Mutating a minibinder against a LAGLIDADG homing endonuclease

The site posed a problem of mixed chemistry: a helical surface where aromatic rings, which favor burial, lie beside charged groups, which need water or a partner. The target was a LAGLIDADG family homing endonuclease from Nitrososphaerota, possibly a single domain of it. All structures and binding outcomes here were computed, not measured.

Target: MKSKKTVKIFWLRAFFDDEGTVDKTNFVVRVKSMNVAGLNQARCLMTTIGVPSRITGPNCDDSWYLTVSRRDLIKFQKMIGFNHSEKKLLLEKILNGSE

Starting binder, 94 residues: SVAELLKDFAEVAVELIELLIKTAGSKDGEILLVELKAIKAASKTNYETGLRAEPALTEFARENPNVRPFMQAGIRVLRELIAAYEAEQAAKNN

Predicted starting complex, target first:
């Protein structure tokens, strides 16, 4: 069970490194994708490790968003986070800047 | 251990791939699952399974753009676990 949680975290971190955007204006982390089923799979996986997220859409271009809301960003940072250096620093600035 | 993480990765990956196939109705996904089962049956260790599976997963992701971002994340984790295992073994032999 612990090992499977670790692998889920590794997968989600890699996914957000590749596809995630740190939105400095709205103070969220999100992924845009045409594949809502895949986004929902990611959302369910995040729920199993205690990181809430939500899906919105479809947008005008038929894409969807998977979003980690402002109030859940600390949970995202602690449980999943980024290895991508620029995204990691941006998230840190958002969370530390609110102090 | 890295060997234990490779085992757990394989289990989580199968669950995720099966769910993707179920929701997308993908013939290519069914072929991938058959191929992964054959690789596992022919392999003696989780490391060998991972090493042999990586090209199949990479080819599947290249051929299936709708799931590619989700698959590429998994492929990178697999590559990192393979590299970590090899480094661990090299350290033991030196």
């Amino acid at each position: 069970m612990k090992s499977k949680k670790t692998v889920k975290i590794f997968w989600l971190r890699a996914f957000f490194d590749d596809e995630g955007t740190v939105d400095k204006t709205n103070f969220v982390v999100r992924v845009k994708s045409m594949n809502v089923a895949g986004l929902n799979q990611a959302r369910c996986l995040m729920t199993t490790i205690g990181v809430p997220s939500r899906i919105t859409g479809p947008n005008c271009d038929d894409s969807w968003y998977l979003t980690v809301s402002r109030r859940d960003l600390i949970k995202f940072q602690k449980m999943i986070g980024f290895n991508h250096s620029e995204k990691k620093l941006l998230l840190e600035k958002i969370l530390n800047g609110s102090e | 251990s890295v060997a234990e993480l490779l085992k757990d990765f394989a289990e989580v990956a199968v669950e995720l791939i099966e769910l993707l196939i179920k929701t997308a109705g993908s013939k290519d996904g069914e072929i991938l699952l058959v191929e992964l089962k054959a690789i596992k049956a022919a392999s003696k260790t989780n490391y060998e399974t991972g090493l042999r599976a990586e090209p199949a997963l990479t080819e599947f992701a290249r051929e299936n753009p709708n799931v590619r971002p989700f698959m590429q994340a998994g492929i990178r984790v697999l590559r990192e676990l393979i590299a970590a295992y090899e480094a661990e073994q090299a350290a033991k032999n030196n």

Each variant was built on the incumbent, the best design so far, and compared with it. Mutations always refer to the binder.

The first variant combined E11D and F70K. Binder E11 had formed a salt bridge with target K4, while F70 lay against target F15, N35, G38 and L39 and made a backbone hydrogen bond with W11. With these mutations, the binder was expected to bind far less tightly. D11 only grazed target K4, and K70 hydrogen-bonded to target Q41 but left N35, G38 and L39. Shortening the acid, burying a charge, or both may have been responsible.

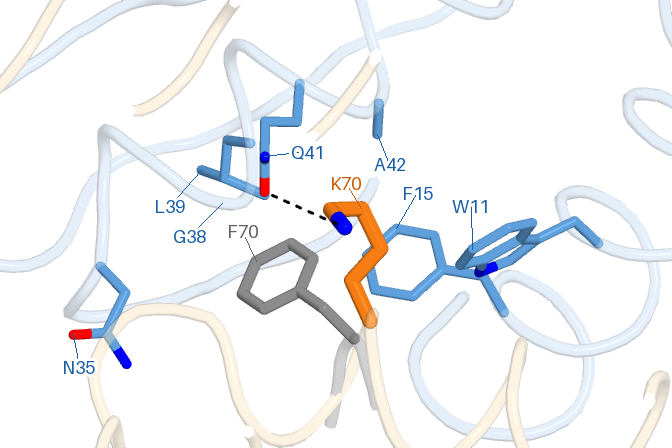
F70K with target W11, F15, G38 and Q41, showing the old side chain in gray, the new in orange and target residues in blue. Here and below, any dashes link polar atoms that lie close in one sampled model; a bond that most other predictions lack is treated as absent in the text.

Next came A13V and L16S, in helix 1. Both original residues touched target W11, and L16 also met Q41. Per the prediction, the pair appeared neutral. Both W11 contacts disappeared, and S16 made a backbone hydrogen bond with target Q41, suggesting that this packing was dispensable or compensated.

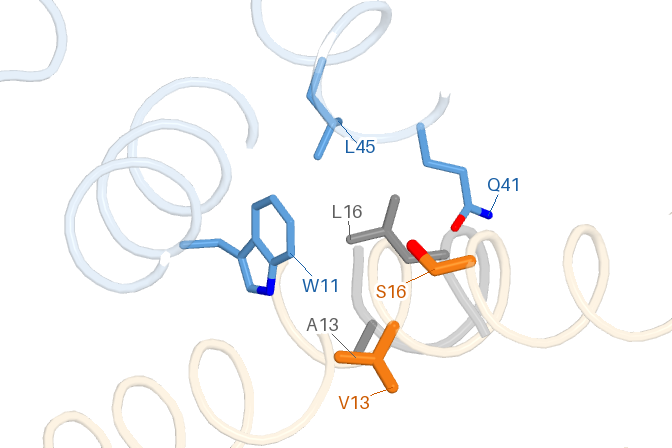
L16S and A13V with target W11, Q41 and L45.

L5I, at a residue resting on target T6, was paired with F70W, at the ring beside target F15. Against the incumbent, these were predicted to leave binding about unchanged. I5 merely brushed target V7. W70 kept the phenylalanine's contacts and added a hydrogen bond to the target G38 backbone, so the site apparently had room for a larger ring.

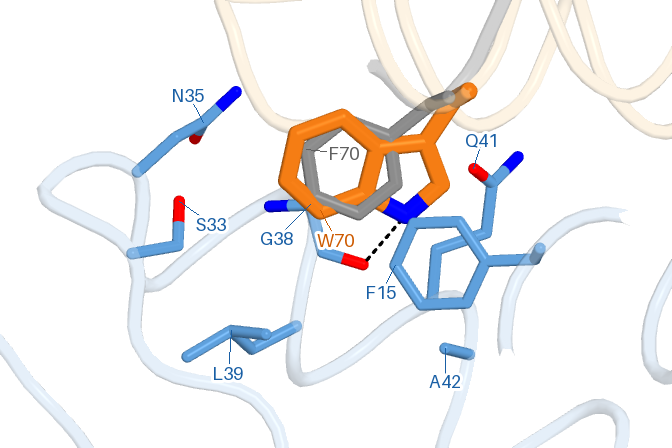
F70W with target F15, N35, G38 and L39.

T23M and A73R replaced a threonine touching target A37 and a helix 4 alanine set against target A14 and F15. The expected effect on affinity was strongly detrimental. No reliable pose emerged. Arginine may have been too bulky for the alanine's niche, though T23M could have contributed.

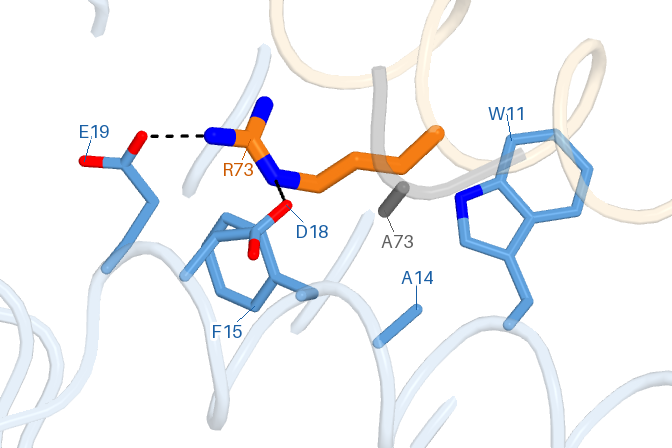
A73R with target A14, F15, D18 and E19.

V34K and R76K followed. Binder V34 had no stable target contact, while R76 formed a salt bridge with target D18 and a hydrogen bond to the A14 backbone. With both lysines, the binder was expected to bind about as tightly. K34 stayed off the target. K76 lost the hydrogen bond but paired with target D17 and D18, plausibly an even trade.

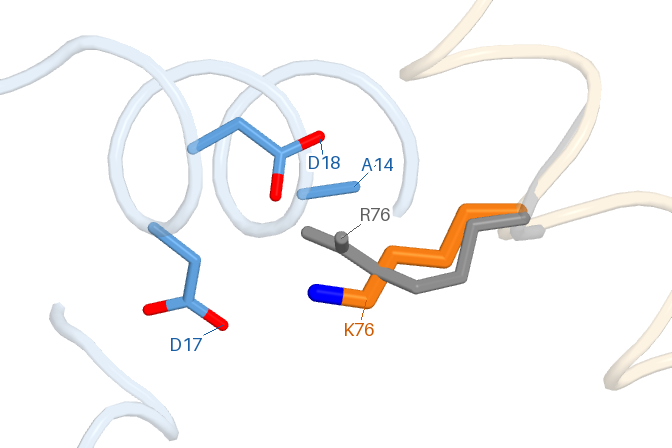
R76K with target A14, D17 and D18.

A13S and N46D changed the alanine touching target W11 and a helix 3 residue outside the interface. Per the model, they appeared to boost binding, and this variant became the incumbent. Neither new residue held a target contact, but binder L5 gained packing with target V7, and L81 with F10. The binder may have settled differently, though the contacts credited neither mutation directly.

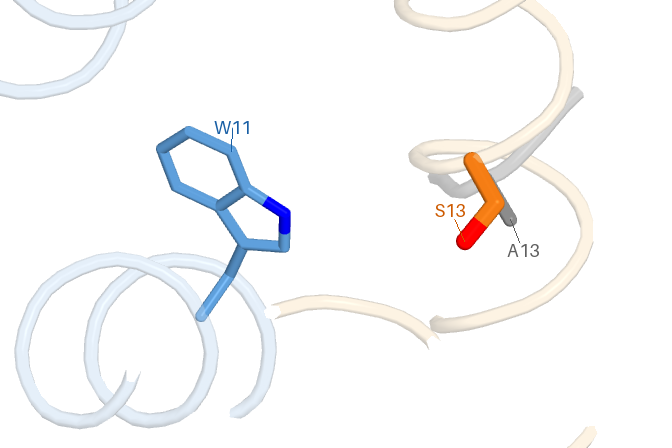
A13S with target W11.

G74Y and L81S were both in helix 4, where G74 skimmed target W11 and L81 rested on F10. Against the new incumbent, they were predicted to make a much poorer binder. Y74 reached target W11, but S81 let go of F10, and binder D8 lost contacts with target K4 and V7. The added ring may have displaced the binder, or the lost leucine loosened it.

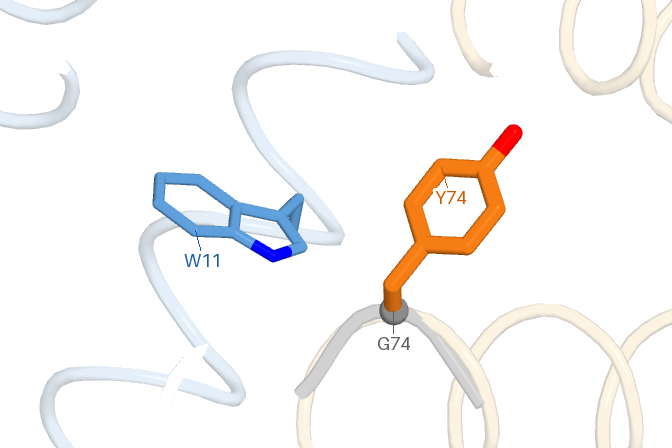
G74Y with target W11.

F70M and V77A altered the ring lying against target W11 and F15 and the valine touching target F10. The predicted effect on affinity was severely detrimental. The complex could not be placed with confidence, perhaps because two hydrophobic contacts were weakened at once.

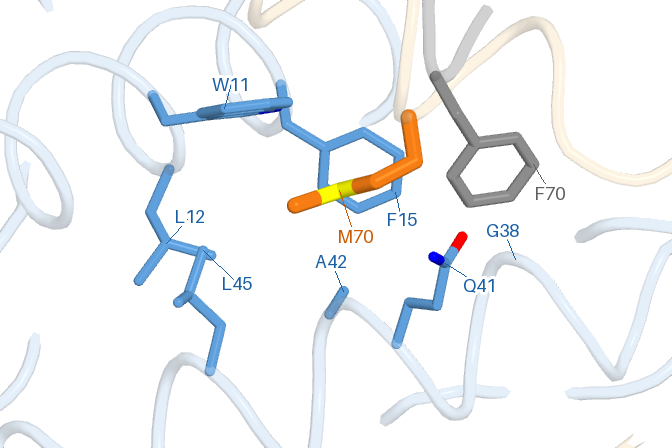
F70M with target W11, F15, G38 and Q41.

N66Y and V77K changed a loop residue that made a backbone hydrogen bond with target N35, along with the valine on target F10. With these, the binder was expected to bind much less tightly. Again there was no dependable pose. Lysine would be a poor substitute in a nonpolar contact, but the tyrosine's share was unknown.

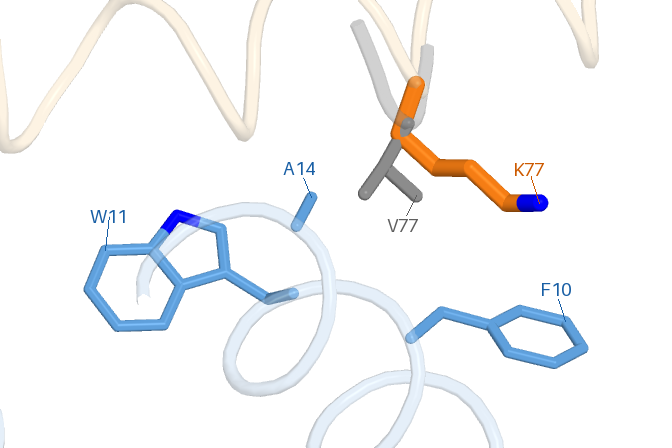
V77K with target F10, W11 and A14.

L5M, where leucine touched target S3, T6 and V7, was combined with V77A, beside target F10. Per the calculation, the pair appeared to compromise binding badly. M5 shifted to target T6 and F10, A77 scarcely reached F10, and binder F70 lost its packing on target W11. Every replacement of V77 had now accompanied a large predicted loss, suggesting that its branched side chain mattered.

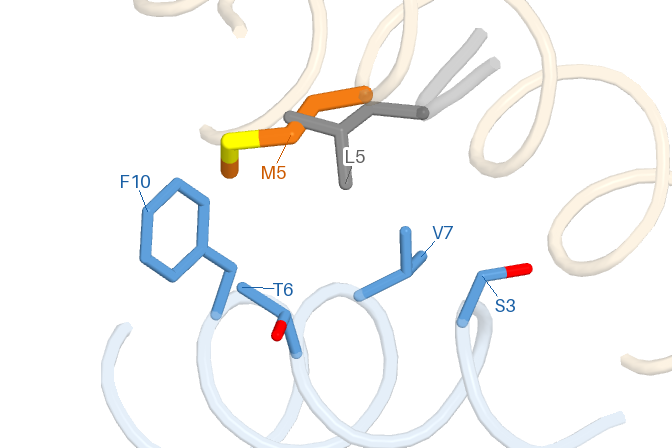
L5M with target S3, T6, V7 and F10.

L5H and A73M changed that same leucine and the alanine nestled against target W11, A14 and F15. Against the incumbent, they were predicted to leave a far poorer binder. No trustworthy pose was found. As with A73R, crowding at position 73 was a reasonable inference, although the histidine was not ruled out.

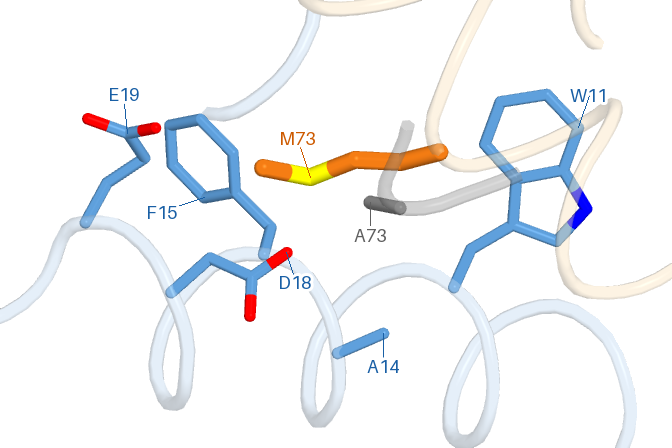
A73M with target W11, A14, F15 and D18.

E11V and L81G removed the acid paired with target K4 and the leucine on target F10. The expected effect on affinity was detrimental. Neither replacement kept a target contact, and binder L5 and D8 lost some of theirs. The missing salt bridge, or glycine's tendency to destabilize helices, could have explained it.

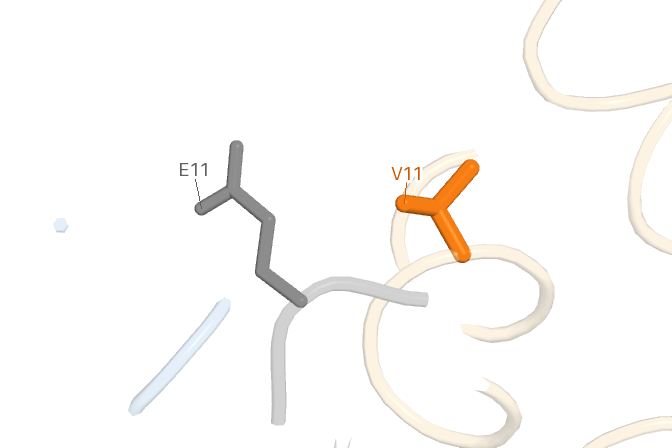
E11V, with the old binder laid onto the new pose and no target residue close enough to draw.

F9Y and F70Y added hydroxyls to the rings touching target V7 and target W11 and F15, respectively. With both, the binder was expected to bind less tightly. Y9 stayed on target V7, while Y70 hydrogen-bonded to target S33 and the N35 backbone but lost L39. The new bonds may not have repaid the cost of taking hydroxyls out of water.

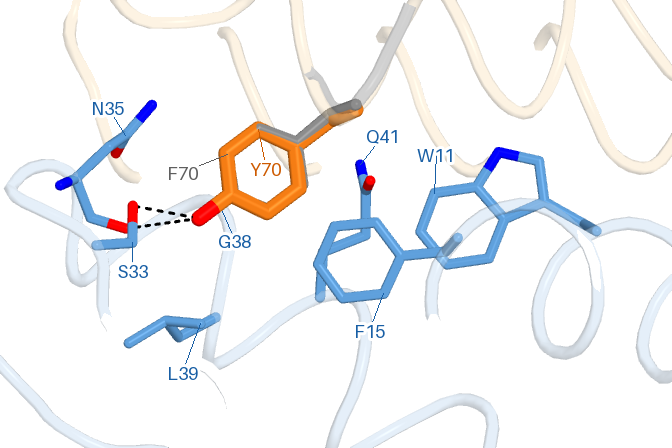
F70Y with target W11, F15, S33 and N35.

Q72N and R76L changed a glutamine grazing target D18 and the arginine paired with it. Per the prediction, the mutations appeared neutral. N72 made no lasting contact, L76 only brushed target A14, and binder L81 left target F10. Neither the salt bridge nor that leucine contact seemed essential.

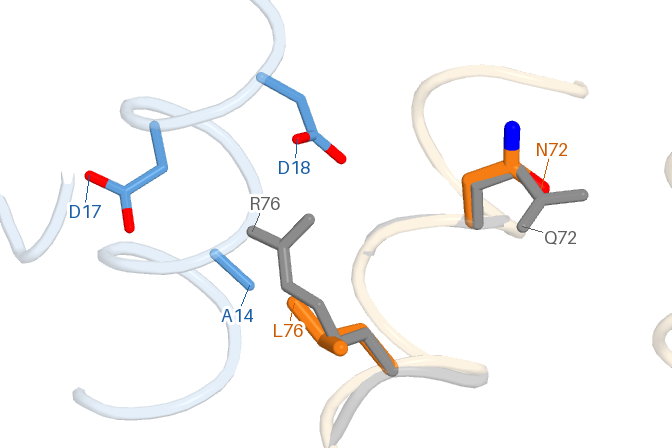
R76L and Q72N with target A14, D17 and D18.

L5I returned with D8Q. Binder L5 lay on target S3, T6 and V7, while D8 hydrogen-bonded to target S3 and the K4 backbone and touched V7. Against the incumbent, the pair was predicted to make a poorer binder. I5 made only glancing contacts, and Q8 lost both hydrogen bonds. L5I had been tolerated earlier, which cast suspicion on D8Q, though in a different background.

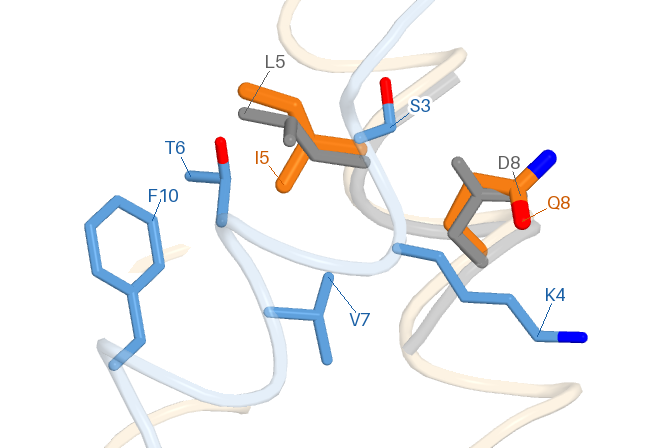
D8Q and L5I with target S3, K4, T6 and V7.

V34K was tried again with T49V, in helices 2 and 3, where neither original residue held a target contact. The expected effect on affinity was beneficial, and the variant became the incumbent. Both positions stayed off the target, yet binder F9 and V12 gained packing on target W11, and binder E15 formed a salt bridge with target K4. Binder D8 lost its hydrogen bonds, so these were evidently not required. Any benefit was probably indirect and could not be assigned to one mutation.

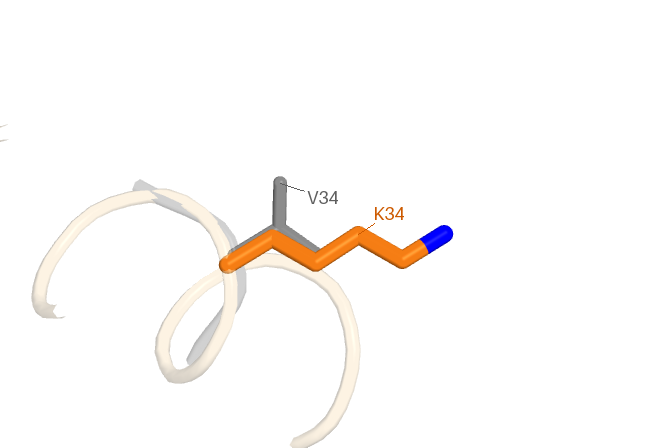
V34K, with the old binder laid onto the new pose and no target residue close enough to draw.

This was the best design overall. It carried A13S, V34K, N46D and T49V, had a confidently modelled interface, and was predicted to bind far better than the start.

Final binder: SVAELLKDFAEVSVELIELLIKTAGSKDGEILLKELKAIKAASKTDYEVGLRAEPALTEFARENPNVRPFMQAGIRVLRELIAAYEAEQAAKNN

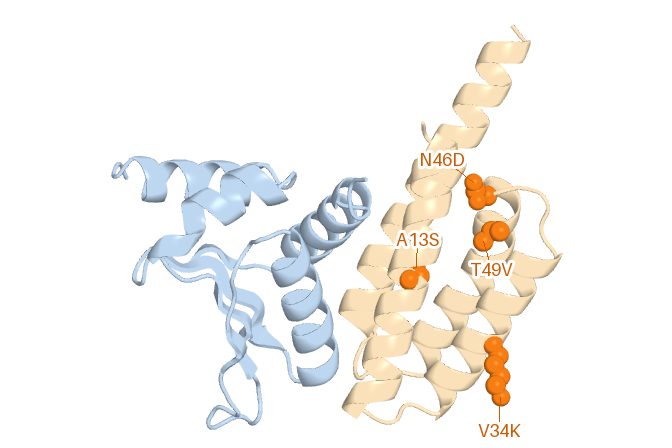
The whole final complex, with the target pale blue, the binder pale orange and side chains that differ from the start as orange spheres.

Because mutations came in pairs, the preferences remained inferences. The predictions favored hydrophobic cover for target V7, F10, W11 and F15, supplied by helices 1 and 4. On the binder, that meant phenylalanine or tryptophan at 70, a small alanine at 73 and valine at 77, supported by L5, F9 and V12. Acids at binder 8, 11 and 15 near target K4 were also present in the best design, whereas position 76 tolerated losing its charge. The predictions argued against bulk at 73, a charged or nonaromatic residue at 70, a smaller or charged one at 77, and hydroxyls on both F9 and F70. Both predicted gains came from residues that ended up without stable target contacts, so such positions were worth exploring while the hydrophobic face stayed intact.